User: A lone phenylalanine stands out among the alanines, leucines and prolines of a site on a two-component system response regulator from Caulobacter vibrioides.

The target is: MPPAVIAVIDDDALVRAAIASLIRSYDYQTIVFASAAEFLATPPEAVSCIVSDLQMPELTGLDLARALHAADGPPLILMTAHSTPSARQDAADAGVRAVLEKPLDPEVLVAVIRDAITDRA

The starting nanobody is: EVQLVESGGGLVQAGGSLGLSCSASGLTFSGYFLGWYRQAPGKQREFVARIVDEGLTVYADTVKGRFTISRDNAKNTVYLQMNSLKPEDTAVYYCSSLGKLWIQYWGQGTLVTVSS

Predicted complex (target, then binder):
Amino acid sequence: MPPAVIAVIDDDALVRAAIASLIRSYDYQTIVFASAAEFLATPPEAVSCIVSDLQMPELTGLDLARALHAADGPPLILMTAHSTPSARQDAADAGVRAVLEKPLDPEVLVAVIRDAITDRA
Amino acid sequence: EVQLVESGGGLVQAGGSLGLSCSASGLTFSGYFLGWYRQAPGKQREFVARIVDEGLTVYADTVKGRFTISRDNAKNTVYLQMNSLKPEDTAVYYCSSLGKLWIQYWGQGTLVTVSS
């Protein structure tokens, strides 16, 4: 069985590479994007879950969440340097599966990814 | 059965304008990402524009400022207004919808030829 593919979206190249490497260490495949616009331009066919930064120029992780929710797209997990109750509420309203604070705990990230994939119908 | 049908293709001189439209049967565009792609002879299909909702659009760098994507959910139609056309815009243009189970549907394409 081929491994599930996780999309990683973050405008910071070092953070993007670190998150992708972490996810790959748990036997997932990754595909990376520098922005939500880049993802929306060439959406991969076989993405099981998306892990995206919340704060990005032009299109935010919340903009992406709303678009994916409207299109019944793959489950989305957001990352942020600082989570607030209002940001968590906005994310929940947009159908986001989880909002994780950076720096990420690897076990938490993987557990949330696993849950998102298994909950997908 | 889902079918997307493009129309509006044709011959136009460089610097001119052309409007494309795409209608769907078997699905309702509301709630879908709608897009346009193009394929010139001997080249890979490339992204042109996408509209997620009426206010959220994405364009390829090569068409920004010249092309405008829009949608009319009541008419189940997506549009591409192409202005300031160049010979390098010559291609078969494909309509695309993406959503529900993350499935992408494609139209059959409409040919746009831009002459110098």

How do they meet?

Model: Every structure and binding verdict here is computed, not measured. Numbering runs sequentially along each chain, without an antibody scheme.

The binder's F33, in CDR1, lies against target L40, A67, L68 and A71, while CDR2 rests on target L40, L59 and A67. Binder R50 and K100 hydrogen-bond to the target backbone, and binder W102, in CDR3, covers target F39 and nearby loop residues. This design is our first template.

User: Is G to R at position 99 harmful or helpful?

Model: Helpful, the predictions say, so this variant becomes the template. In CDR3, glycine only grazes target A71, whereas arginine rests against it. The neighbours shift too: binder K100 gains a salt bridge to target D72, and binder L101 takes over target F39 from W102, which also lets go of target P43 and P44.

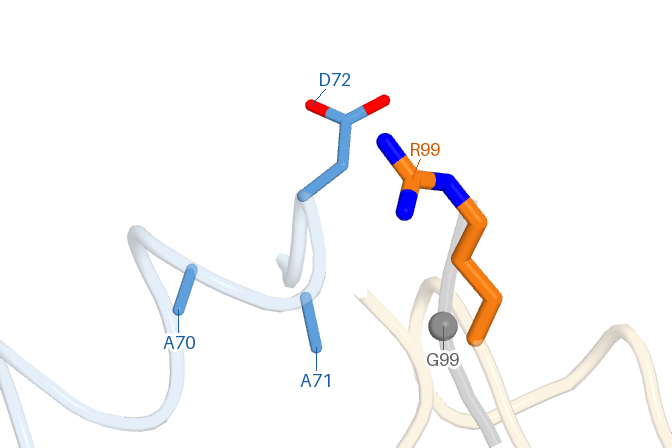
G to R at position 99, with the old side chain gray, the new one orange and target A70, A71 and D72 blue. Only one of the repeated predictions is pictured each time, with dashes for its possible hydrogen bonds; the text goes by what most predictions agree on, which may be fewer bonds.

User: Where does K to F at position 100 land relative to the template?

Model: Far below it in predicted binding. Lysine pairs with target D72 and shares a backbone hydrogen bond with target A71. Phenylalanine cannot supply the charge, which may be why no reliable pose emerges.

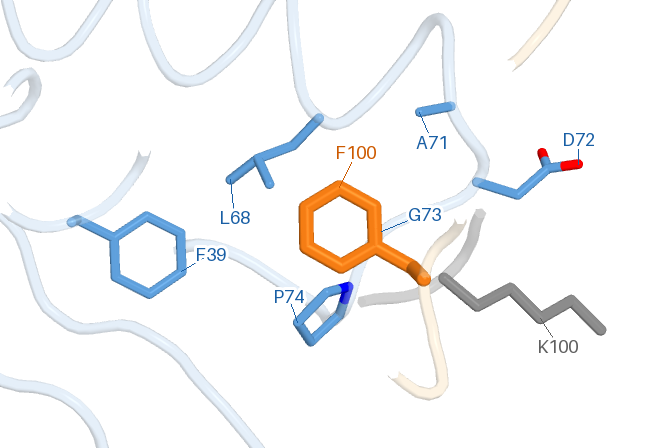
K to F at position 100, with target F39, A71 and D72.

User: Is binding lost with L to I at position 101?

Model: Yes, predicted binding falls sharply. This CDR3 leucine nestles among target F39, L68 and P74, while the variant cannot be placed with confidence. Isoleucine is just as greasy but branches nearer the backbone, suggesting that shape matters.

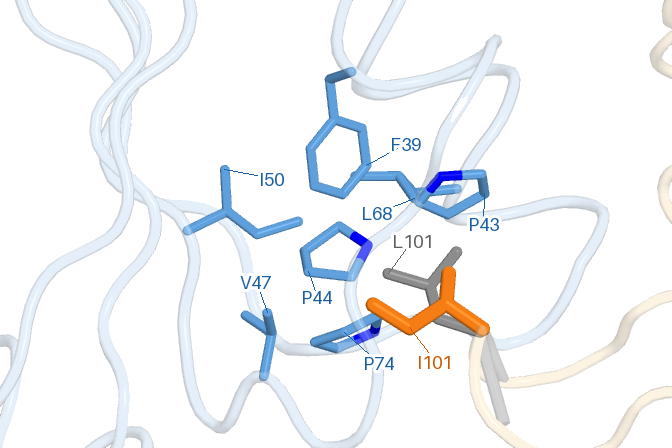
L to I at position 101, with target F39, L68 and P74.

User: Should I expect K to F at position 100 plus L to R at position 101 to leave binding intact, or change it?

Model: Expect a change for the worse. The side chains serving target D72 and the patch around F39 both go, and the resulting pose is too uncertain to apportion blame.

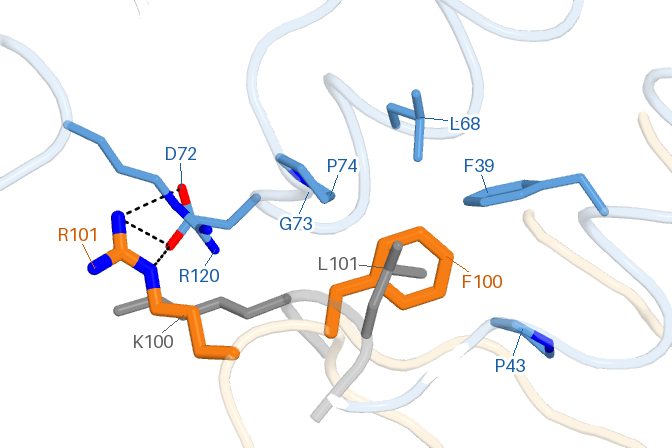
K to F at position 100 and L to R at position 101, with target F39, L68 and D72.

User: Tag L to V at position 101 as better, worse or tie.

Model: Worse, by a wide predicted margin, with no dependable pose. Valine branches early like isoleucine and is shorter, so it probably cannot match leucine's reach toward target F39, L68 and P74.

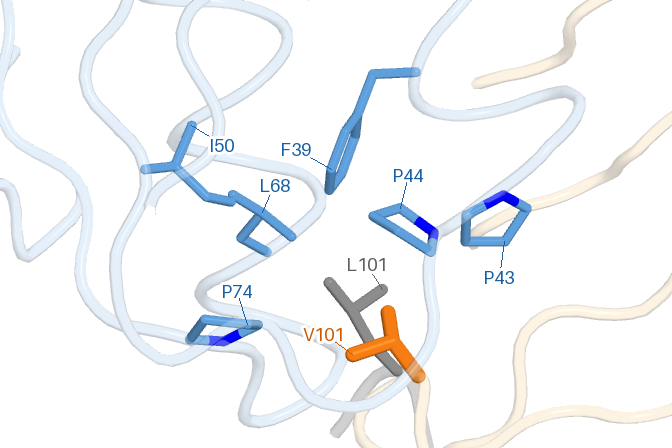
L to V at position 101, with target F39, L68 and P74.

User: What is the net effect of F to Q at position 33?

Model: A large predicted loss. The CDR1 ring spans target L40, A67, L68 and A71, all nonpolar helix residues. A flexible, polar amide presumably covers them poorly, and the variant finds no convincing placement.

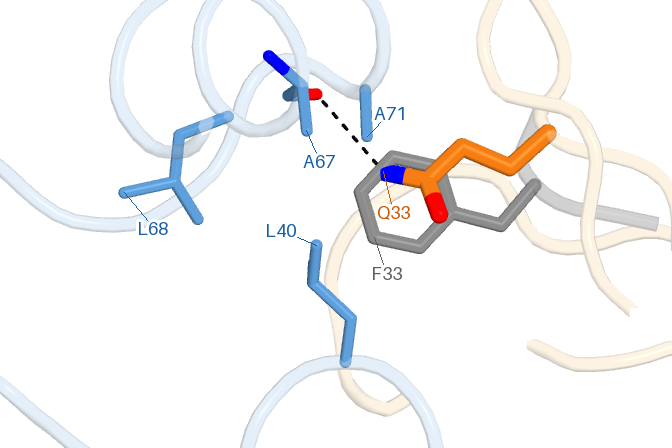
F to Q at position 33, with target L40, A67, L68 and A71.

User: Is V to F at position 52 with K to F at position 100 harmful or helpful?

Model: Very harmful, as modelled, and the pose is unresolved. The CDR2 valine sits against target L40 and A67, where a ring might be crowded, but the edit at position 100 is already damaging alone.

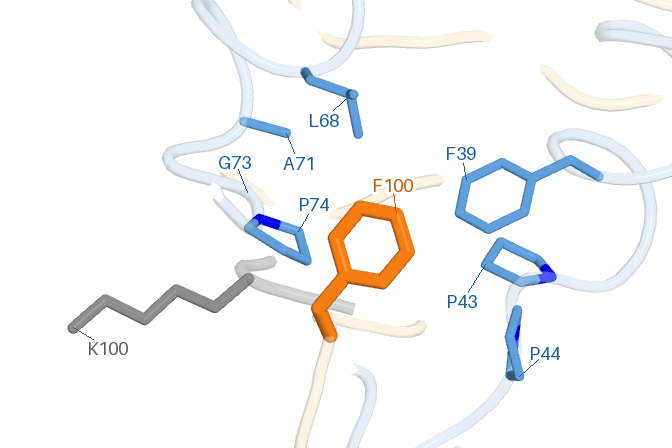
K to F at position 100, with target F39, L68 and A71.

User: Where does L to I at position 56 with W to G at position 102 land?

Model: Far above the template in the predictions, so both edits carry forward. In CDR2, isoleucine keeps leucine's contacts with target L59 and D63. The tryptophan, by now lying against target E45, gives way to a glycine with no lasting contact, and binder R99 gains target D72. Shedding bulk may let CDR3 settle, but neither edit can be credited separately.

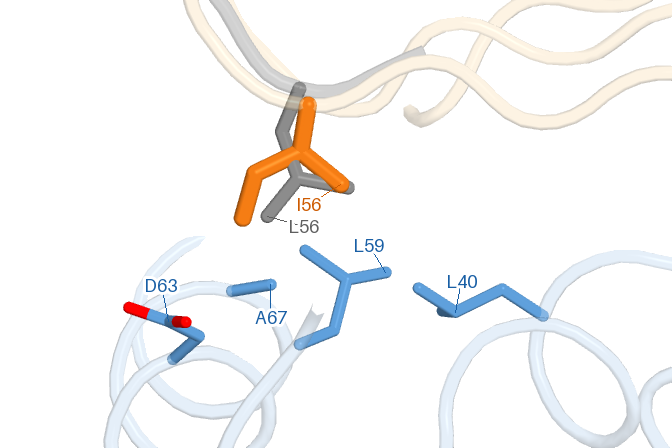
L to I at position 56, with target L59 and D63.

User: Is binding lost with L to R at position 101?

Model: Yes, computed binding declines steeply. Leucine now touches target F39, V47, L68 and P74. The arginine variant has no trustworthy pose, plausibly because burying a charge among those residues is costly.

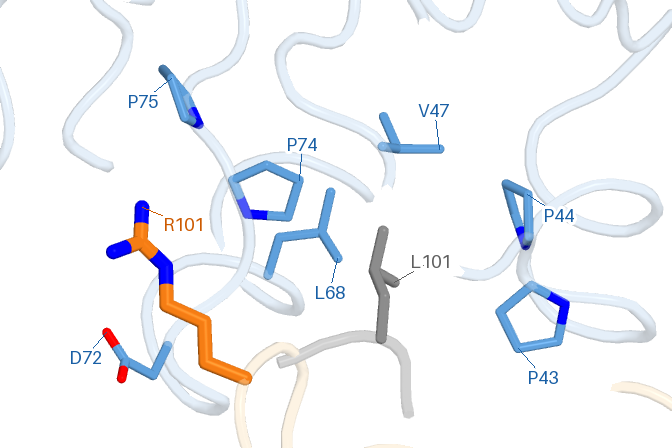
L to R at position 101, laid onto the earlier design's pose, with target V47, L68 and P74.

User: Should K to P at position 100 leave binding intact, or change it?

Model: Change it, for the worse, by prediction. Proline meets target L68, G73 and P74, but lacks a backbone NH, and both the hydrogen bond to target A71 and the D72 contact disappear. Binder R99 also loses target A71 and D72, and binder L101 loses target F39.

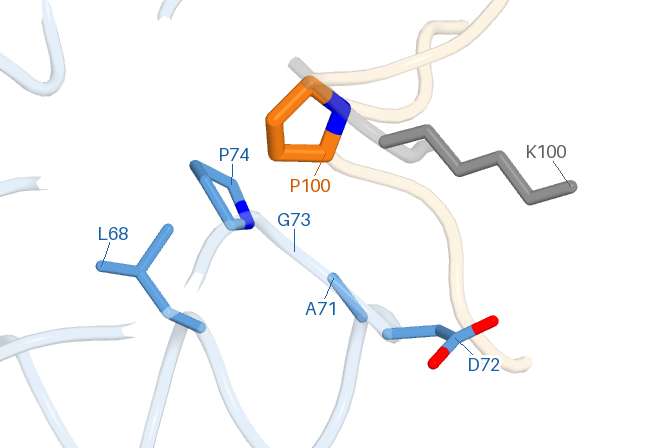
K to P at position 100, with target A71, D72 and P74.

User: Better, worse or tie for V to A at position 52?

Model: Better, as computed, and it becomes the template. Alanine keeps target A67 but gives up L40, and binder V58 leaves target A41. Meanwhile binder E54 comes to rest on target A67 and hydrogen-bonds to its backbone. The smaller side chain may let CDR2 approach that helix.

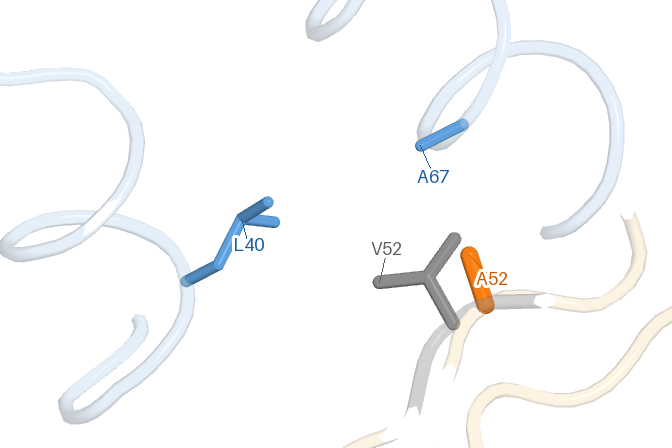
V to A at position 52, with target L40 and A67.

User: What is the net effect of G to S at position 31?

Model: A heavy loss in modelled binding, with no clear pose. This CDR1 glycine merely brushes target A70 and A71, so the contacts do not explain it. Perhaps the loop needs glycine's backbone freedom.

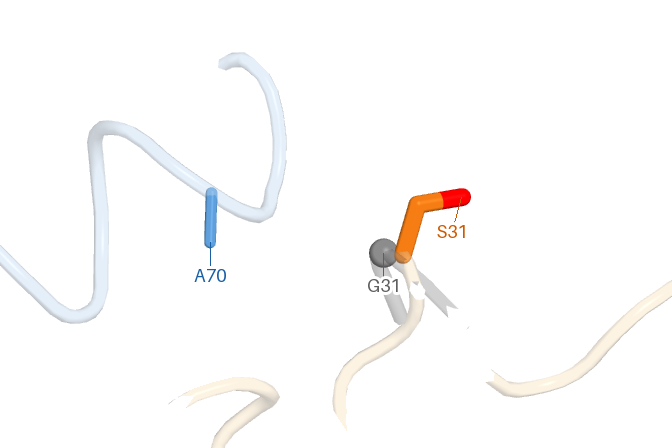
G to S at position 31, laid onto the earlier design's pose, with target A70.

User: Is A to F at position 52 with D to T at position 53 harmful or helpful?

Model: Strongly harmful, going by the prediction. In CDR2, alanine sits on target A67 and aspartate skims target A70. The variant's placement is uncertain. Crowding by the ring is plausible, though threonine may contribute.

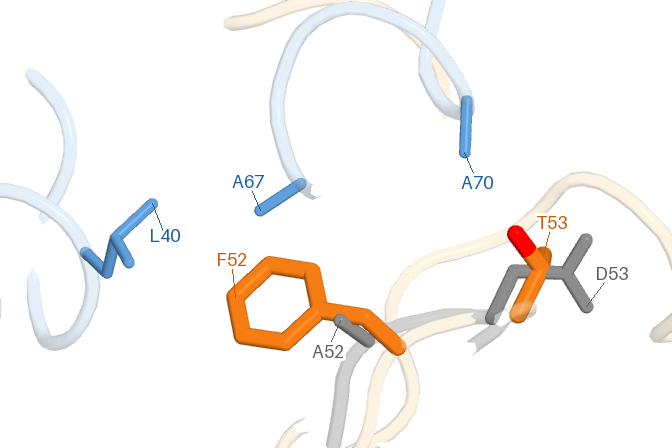
A to F at position 52 and D to T at position 53, with target L40, A67 and A70.

User: Where does K to F at position 100 land against the present template?

Model: Far below it, as predicted. The ring keeps the backbone bond to target A71 and spreads over target F39, P43, L68 and P74, while binder R99 takes over the salt bridge to target D72. However, binder L101 leaves target F39 and P74 and touches target R120. The ring seems to displace the leucine from its patch.

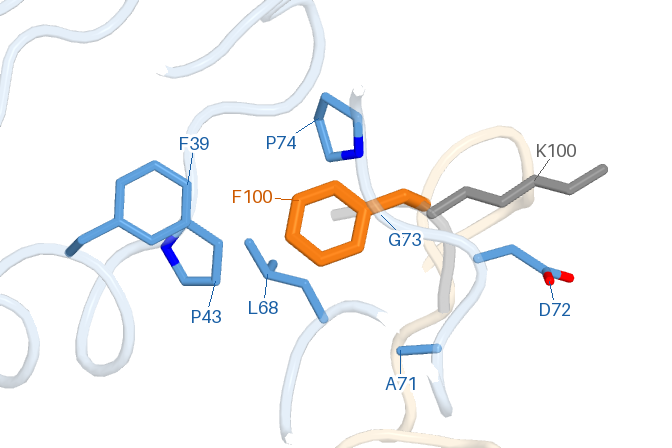
K to F at position 100, with target F39, D72 and P74.

User: Is binding lost with L to R at position 101 on this template?

Model: Yes, a large decline is expected. Leucine lies against target F39 and P74, and arginine again yields no credible pose, consistent with a patch that disfavors charge.

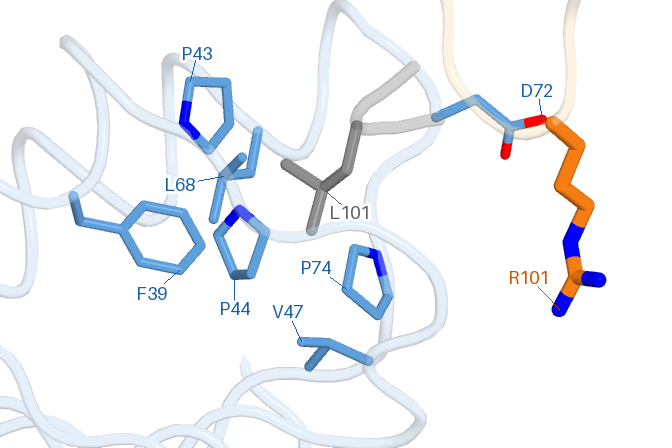
L to R at position 101, laid onto the earlier design's pose, with target F39, L68 and P74.

User: Should I expect A to F at position 52 plus K to F at position 100 to leave binding intact?

Model: Expect a change, much for the worse. Rings replace both the small contact with target A67 and the charged partner of target D72, and no firm pose results. The edit at position 100 could account for the drop by itself.

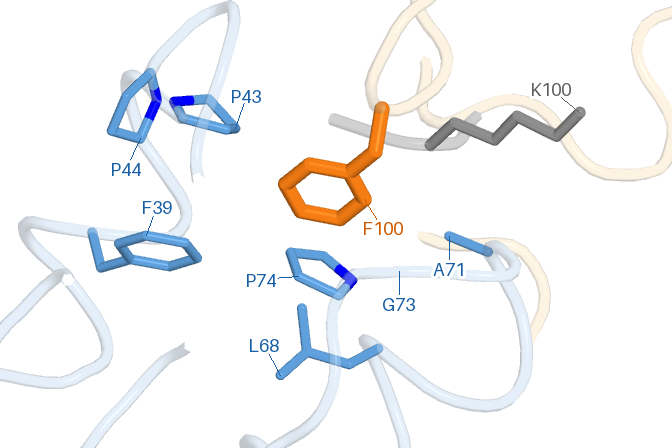
K to F at position 100, with target F39, A71 and P74.

User: Which design comes out best, and what does this target want?

Model: The best combines G to R at position 99, L to I at position 56, W to G at position 102 and V to A at position 52. It is predicted to bind far better than the start, with a confidently modelled interface.

Its sequence is: EVQLVESGGGLVQAGGSLGLSCSASGLTFSGYFLGWYRQAPGKQREFVARIADEGITVYADTVKGRFTISRDNAKNTVYLQMNSLKPEDTAVYYCSSLRKLGIQYWGQGTLVTVSS

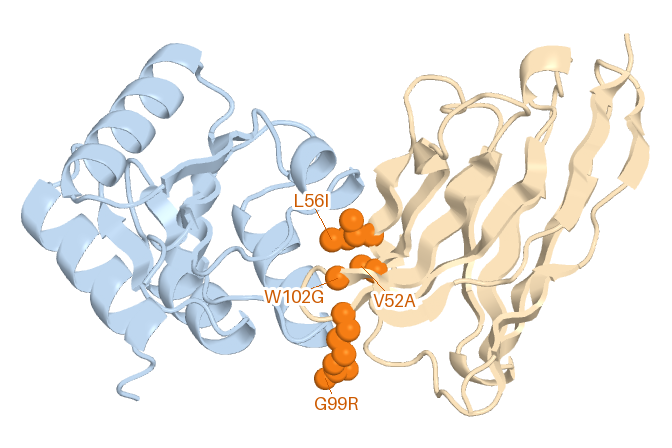
The final complex, with the target pale blue, the binder pale orange and side chains that differ from the start as orange spheres.

The predictions favor two nonpolar anchors on the binder: phenylalanine at position 33 across the target's helices, and leucine at 101 against target F39 and P74. Beside them, they favor arginine at 99 and lysine at 100 facing target A71 and D72. In CDR2 they prefer a small residue at 52, with binder R50 and E54 hydrogen-bonding to the target backbone. Isoleucine at 56 and glycine at 102 are supported only as a pair.

They disfavor glutamine at 33, serine in place of glycine at 31, early branching or positive charge at 101, and proline or phenylalanine at 100, even when that ring touches more of the target.